# Shaping a nanobody against MPRIP

The site on human myosin phosphatase Rho-interacting protein (MPRIP) posed a mixed chemical problem. Its strands and loops placed backbone hydrogen-bonding groups, nonpolar side chains and charges of both signs close together. A binder had to cover the nonpolar surface while compensating polar groups for the water they lost.

Target sequence: KPIYGGWLLLAPDGTDFDNPVHRSRKWQRRFFILYEHGLLRYALDEMPTTLPQGTINMNQCTDVVDGEGRTGQKFSLCILTPEKEHFIRAETKEIVSGWLEMLMVYPR

Starting nanobody sequence: EVQLVESGGGLVQPGGSLRLSCAASGFWFSKYVMAWYRQAPGKGRELVARIYSGGSTYYADSVKGRFTISRDNAKNTLYLQMNSLRPEDTAVYYCAAKLYRGRVDYTEDAYDYWGQGTLVTVSS

Co-folded model of the target and the binder:
Amino acid sequence: KPIYGGWLLLAPDGTDFDNPVHRSRKWQRRFFILYEHGLLRYALDEMPTTLPQGTINMNQCTDVVDGEGRTGQKFSLCILTPEKEHFIRAETKEIVSGWLEMLMVYPR
Amino acid sequence: EVQLVESGGGLVQPGGSLRLSCAASGFWFSKYVMAWYRQAPGKGRELVARIYSGGSTYYADSVKGRFTISRDNAKNTLYLQMNSLRPEDTAVYYCAAKLYRGRVDYTEDAYDYWGQGTLVTVSS
Repeated sequence: KPIYGGWLLLAPDGTDFDNPVHRSRKWQRRFFILYEHGLLRYALDEMPTTLPQGTINMNQCTDVVDGEGRTGQKFSLCILTPEKEHFIRAETKEIVSGWLEMLMVYPR
Repeated sequence: EVQLVESGGGLVQPGGSLRLSCAASGFWFSKYVMAWYRQAPGKGRELVARIYSGGSTYYADSVKGRFTISRDNAKNTLYLQMNSLRPEDTAVYYCAAKLYRGRVDYTEDAYDYWGQGTLVTVSS
């Protein structure tokens, strides 16, 4: 059951923010859906049946932290999992704060 | 101020075609899911077609294969091409817009904005 959703910008997979070439990469506009059971999926539009571009298992998430220090971007979050780091960015403080509230319950 | 203004309705014979337009303003059109609804006299409002911001579409069974929803995000305009029209397509057609943000419920048919409607009459 979807419980939260919205458009966010997602940093390309493998972005190293210490590498200047990577810092110029264009963030990807994705529609994120958080499901009640902890799956966070993102896709090219809002339709729940659209083939996702990727997923993040929030039940394996180790931390959700402010991303500004790493990304240089306001309203960004870093979602840490054992496999990789995911960086997302919202348009406003209100949007990123809503997402943080929903996501921060998962890390242990 | 948000506005959705439908146009293109009119009287048409069965088997004919019409193209409806909905001009949108006052909101970020390209982020919204857009839809056409219709309401026949004495009946409830029903979904005709929906187009998501990325272009994916959904059609009611009664119009599938005959109607095509499309959008032009550069012009902030939603379209409905209606072919092979039948008398049962007679209705007021409404443009609607919904932003999925924050708490979501995909079983809900509540839309944020509605137009005033345009009348389509299919009659001999």

Residues are numbered sequentially along each chain, not by an antibody convention. All structures and outcomes here were computed predictions, not laboratory measurements.

The starting nanobody used all three complementarity-determining regions (CDRs). CDR1 reached target Glu46 and Glu91, CDR2 met the target loop from Asp45 to Met47, and CDR3 ran along target Pro2 to Gly5. Each variant was built on and compared with the working design, the best one up to that point.

## Variant 1: K31E + V104M

Binder Lys31 in CDR1 formed a salt bridge with target Glu91. Binder Val104 in CDR3 rested against target Pro2, Ile3 and Tyr4, with a backbone-to-backbone hydrogen bond to Ile3. With glutamate at 31 and methionine at 104, predicted binding was far weaker, and the starting design was kept.

The nanobody could not be placed reliably on the target. The charge reversal, the longer side chain at 104, or both could have been responsible.

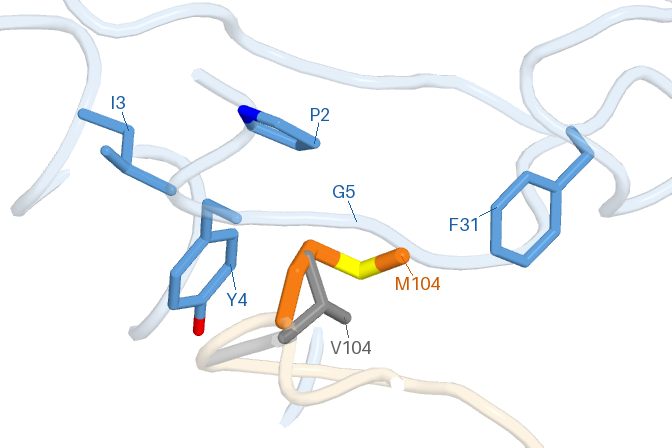
V104M near target Pro2 to Gly5 and Phe31, with the old side chain gray, the new one orange and target residues blue. Here and below, any dashes link polar atoms that lie close in one sampled model; the text goes by what most predictions agree on, which may be fewer bonds.

## Variant 2: K31Y + G102V

Tyrosine replaced binder Lys31, the partner of target Glu91, and valine replaced CDR3 Gly102, whose backbone hydrogen-bonded to that of target Gly5. The pair was expected to reduce affinity greatly and was set aside.

No dependable binding geometry emerged. Where two backbones approach closely, a branched side chain may not fit in place of glycine, although the mutation at 31 prevented a firm assignment.

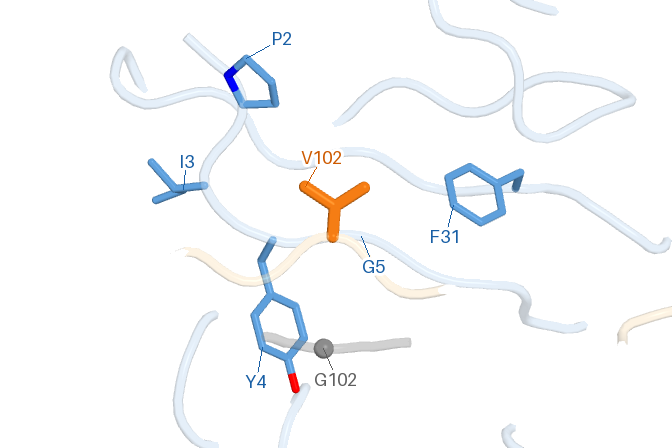
G102V near target Pro2 to Gly5 and Phe31, with the old binder overlaid on the new pose.

## Variant 3: W28N + V104K

Binder Trp28 in CDR1, which only grazed target Glu91, became asparagine, while Val104, lying against target Pro2, Ile3 and Tyr4, became lysine. Predicted binding was much weaker, so neither mutation was retained.

The new contacts were too uncertain to interpret. Lysine was the likelier cause, since it brought a charge to a largely nonpolar contact, but its effect was not isolated.

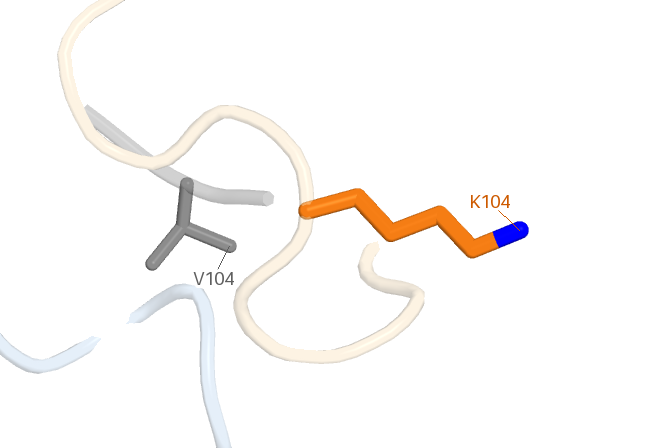
V104K, with the old binder superimposed on the new pose.

## Variant 4: W28Y + V104I

Tyrosine replaced binder Trp28 at its glancing contact with target Glu91, and isoleucine replaced Val104 against target Pro2, Ile3 and Tyr4. This combination was expected to enhance affinity and became the working design.

Binder Tyr28 remained marginal. Ile104 lay against target Pro2, Tyr4 and Gly5, and its contacts no longer included Ile3. Elsewhere, binder Lys31 gained packing and a backbone hydrogen bond with target Trp7. Isoleucine keeps valine's branching at the beta carbon and adds a methylene group, so it may have filled the surface better, but the gain could be credited only to the pair.

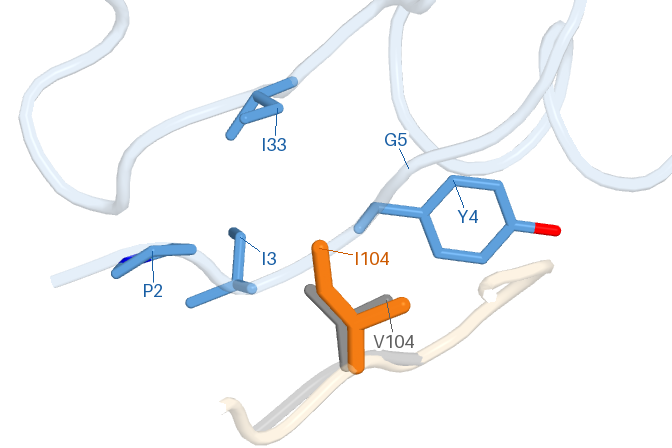
V104I beside target Pro2, Ile3, Tyr4, Gly5 and Ile33.

## Variant 5: Y28W + G54E

Binder Tyr28, in light contact with target Glu91, reverted to tryptophan, and CDR2 Gly54, which just brushed target Asp45, became glutamate. Predicted affinity fell steeply, and the working design stood.

The modelled complex was unreliable. Because the starting design had accommodated Trp28, suspicion fell mainly on Glu54, which may have repelled the acidic target loop or strained a turn suited to glycine.

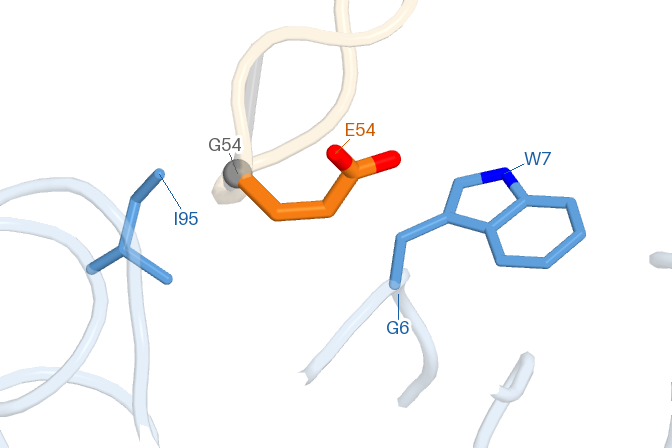
G54E with target Gly6, Trp7 and Ile95, the old binder overlaid on the new pose.

## Variant 6: S30Q

Binder Ser30 in CDR1, which scarcely reached target Arg29, was lengthened to glutamine. Predicted binding was essentially unchanged, and serine stayed.

Gln30 was just as peripheral. Contacts appeared elsewhere, with binder Tyr52 against target Asp45, binder Ser56 against target Met47, and a salt bridge from binder Arg101 to target Glu94, but they brought no clear net benefit.

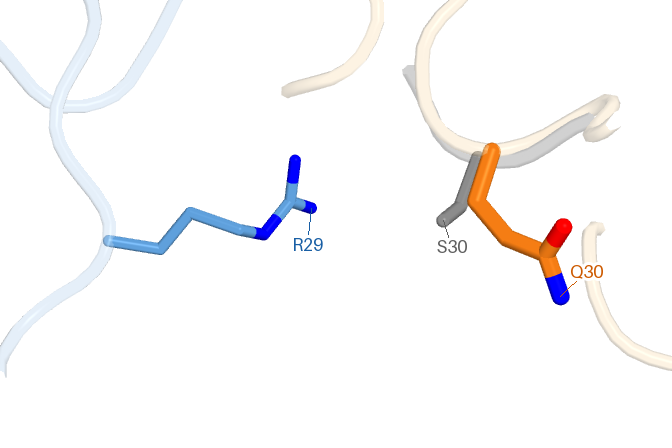
S30Q beside target Arg29.

## Variant 7: V33N

Binder Val33 in CDR1 sat against target Glu46. Changing it to asparagine was expected to reduce affinity sharply, and the mutation was dropped.

No trustworthy arrangement of the two proteins was found. Asparagine branches farther from the backbone than valine and ends in a flat amide, a shape that may have fitted poorly here.

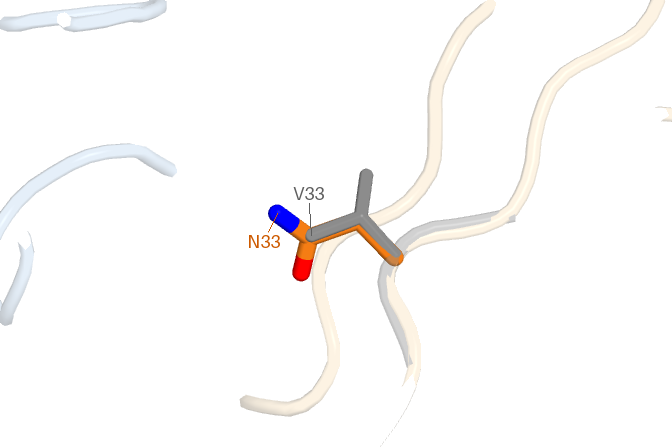
V33N, with the old binder laid over the new pose.

## Variant 8: S53K

Lysine replaced binder Ser53 in CDR2, which held target Glu46 through backbone and side-chain hydrogen bonding. Predicted binding became far weaker, so Ser53 remained.

The nanobody's position was left uncertain. Although lysine and glutamate attract, a long side chain probably could not reproduce the short-range geometry of the serine hydroxyl.

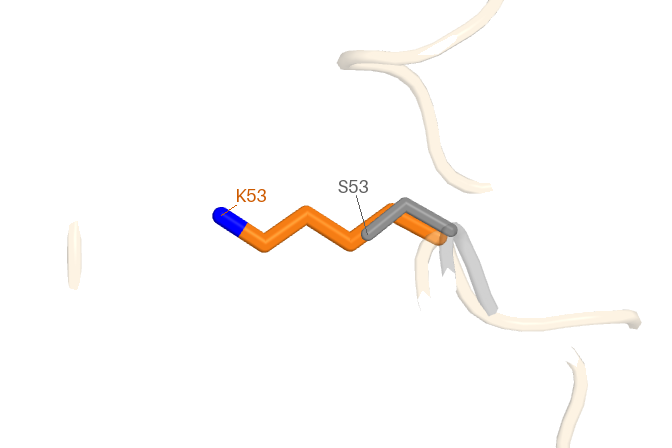
S53K, with the old binder aligned to the new pose.

## Variant 9: V33T

Binder Val33, still resting against target Glu46, was changed to threonine. Predicted binding was stronger, and T33 joined the working design.

Thr33 formed a hydrogen bond to Glu46. Threonine has nearly the shape of valine, with a hydroxyl in place of one methyl group, so it probably preserved the fit while giving the carboxylate a partner. The contrast with asparagine suggested that polarity helped only on a suitable frame. Binder Ser56 also gained contact with target Met47.

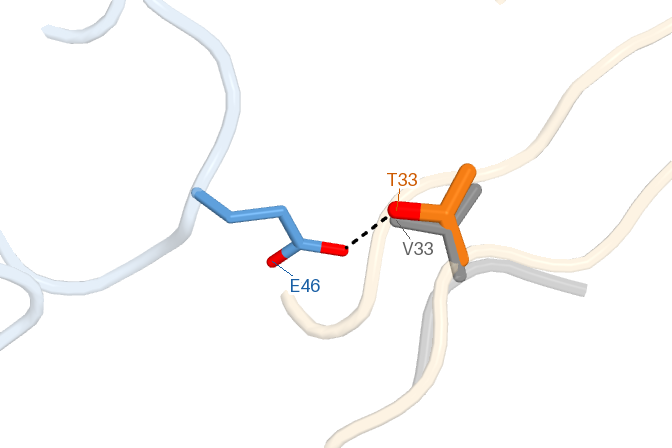
V33T beside target Glu46.

## Variant 10: S53Y

Tyrosine took the place of binder Ser53, a hydrogen-bonding partner of target Glu46. A large loss of predicted affinity followed, and the variant was discarded.

Its contacts could not be assigned with confidence. Tyrosine retains a hydroxyl but carries it beyond a bulky ring. Together with the lysine result, this suggested that position 53 had room only for a small residue.

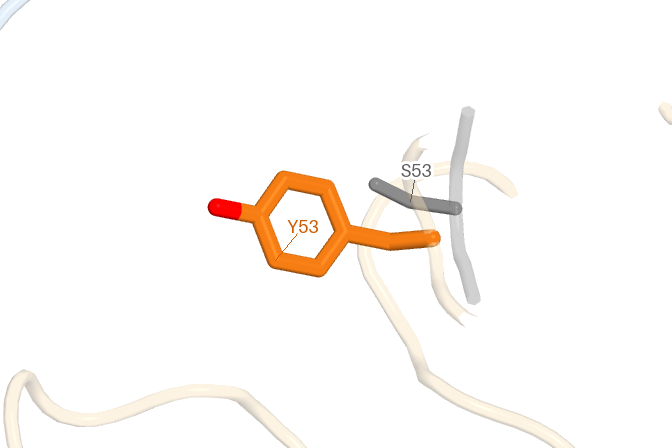
S53Y, with the old binder superimposed on the new pose.

## Variant 11: K31D

Binder Lys31 made packing contact and a backbone hydrogen bond with target Trp7. It also bridged to target Glu91 while lying near the like charge of target Arg29. Substituting aspartate was expected to enhance affinity, and the mutation was carried forward.

Asp31 kept the Trp7 interactions and formed a salt bridge with Arg29 in place of the one with Glu91. Turning a repulsion into an attraction probably outweighed the lost pairing. Negative charge at 31 was therefore unlikely to explain variant 1 alone, although that variant had a longer acid and a different background.

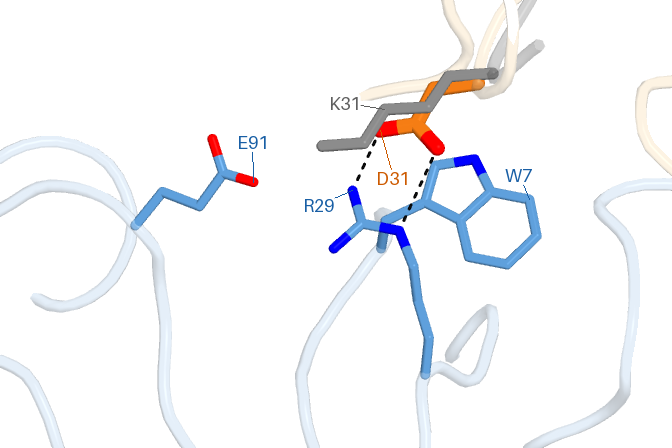
K31D among target Trp7, Arg29 and Glu91.

## Variant 12: S56K

Binder Ser56 in CDR2, which leaned on target Met47, became lysine. Predicted affinity held about level, and the working design kept serine.

Lys56 also contacted Met47, with no salt bridge to nearby target Asp45. Its charged tip may have stayed in solvent, where it would contribute little.

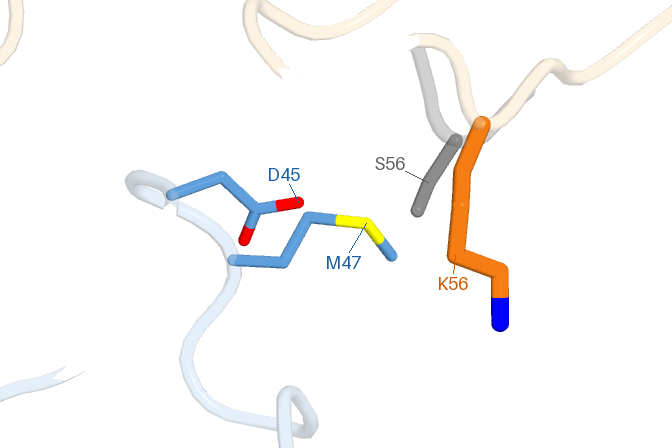
S56K near target Asp45 and Met47.

## Variant 13: Y28D

Aspartate replaced binder Tyr28, which by now skimmed target Arg29. The exchange made little difference to predicted binding and was not adopted.

Asp28 had no persistent contact with the target, so an acid in the general vicinity of arginine did not guarantee a salt bridge. Tolerance of so different a residue suggested that position 28 mattered little.

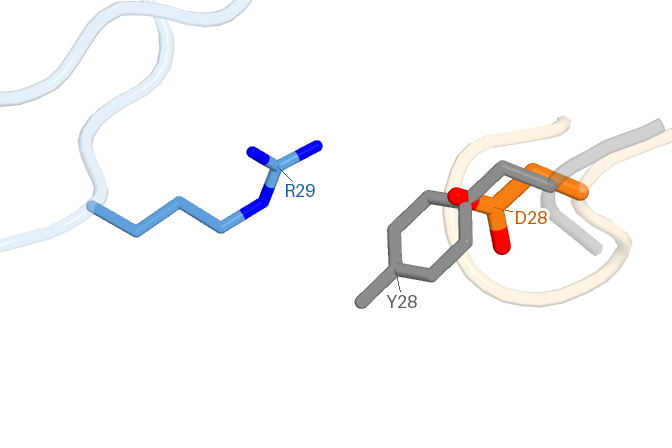
Y28D with target Arg29.

## Variant 14: Y52W + G102Y

Binder Tyr52 in CDR2, lying against target Glu46 and Met47, became tryptophan. Binder Gly102, the backbone partner of target Gly5, became tyrosine. Predicted binding was far weaker, leaving the working design in place.

No reliable docking arrangement resulted. Both variants that replaced Gly102 fared badly, consistent with crowding at the target strand. Each carried another mutation, however, and here the larger ring at 52 could also have interfered.

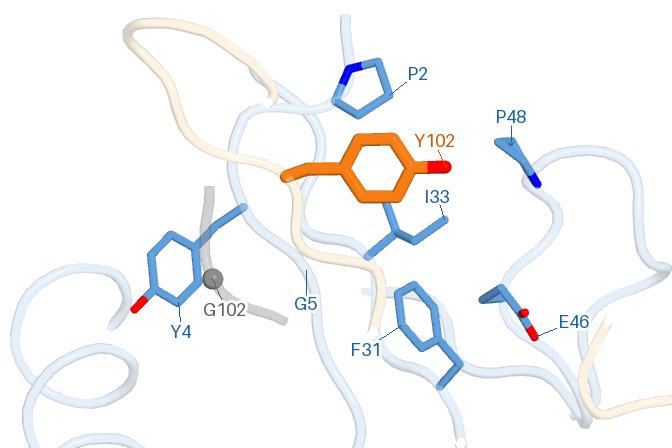
G102Y with target Pro2, Tyr4, Gly5, Phe31, Ile33, Glu46 and Pro48, the old binder overlaid on the new pose.

## The resulting design and the site's preferences

The best design overall was variant 11, which differed from the start by W28Y + K31D + V33T + V104I. Its predicted binding was far stronger than that of the starting nanobody, and its interface was modelled with confidence.

Final sequence: EVQLVESGGGLVQPGGSLRLSCAASGFYFSDYTMAWYRQAPGKGRELVARIYSGGSTYYADSVKGRFTISRDNAKNTLYLQMNSLRPEDTAVYYCAAKLYRGRIDYTEDAYDYWGQGTLVTVSS

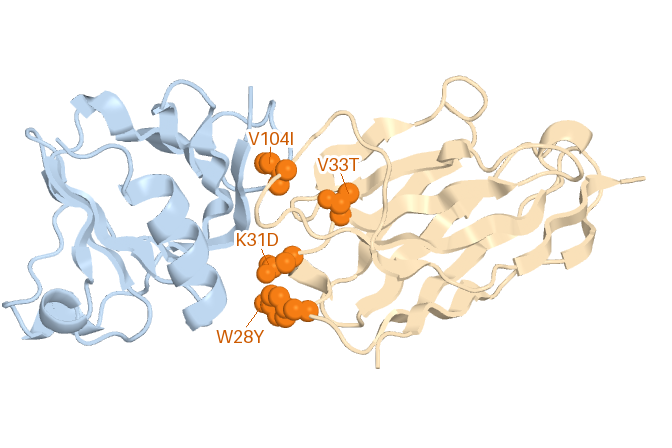
The whole final complex, with the target pale blue, the binder pale orange and side chains that differ from the start as orange spheres.

Along the target strand, the predictions favored a close-fitting CDR3, with glycine at 102 for the backbone hydrogen bond to target Gly5 and a branched, nonpolar isoleucine at 104. Around them, binder Tyr100 met target Phe31 and Glu46, Arg101 met target Ile95, and Arg103 met target Tyr4 and Met102. Binder Tyr106 covered target Pro2, Ile33 and Pro48 and hydrogen-bonded to the Glu46 backbone. These surrounding positions were never varied, so their preferences remained untested.

At target Glu46, the predictions favored small hydroxyl-bearing side chains, binder Thr33 and Ser53, with aromatic Tyr52 alongside. Beside target Trp7 and Arg29, they favored a short acid at binder position 31. Binder positions 28, 30 and 56 tolerated the single mutations tried.

The predictions argued against asparagine at 33 and long or bulky residues at 53. Less certainly, because the mutations came in pairs, they also argued against glutamate at 54, methionine or lysine at 104, and a larger residue in place of Gly102.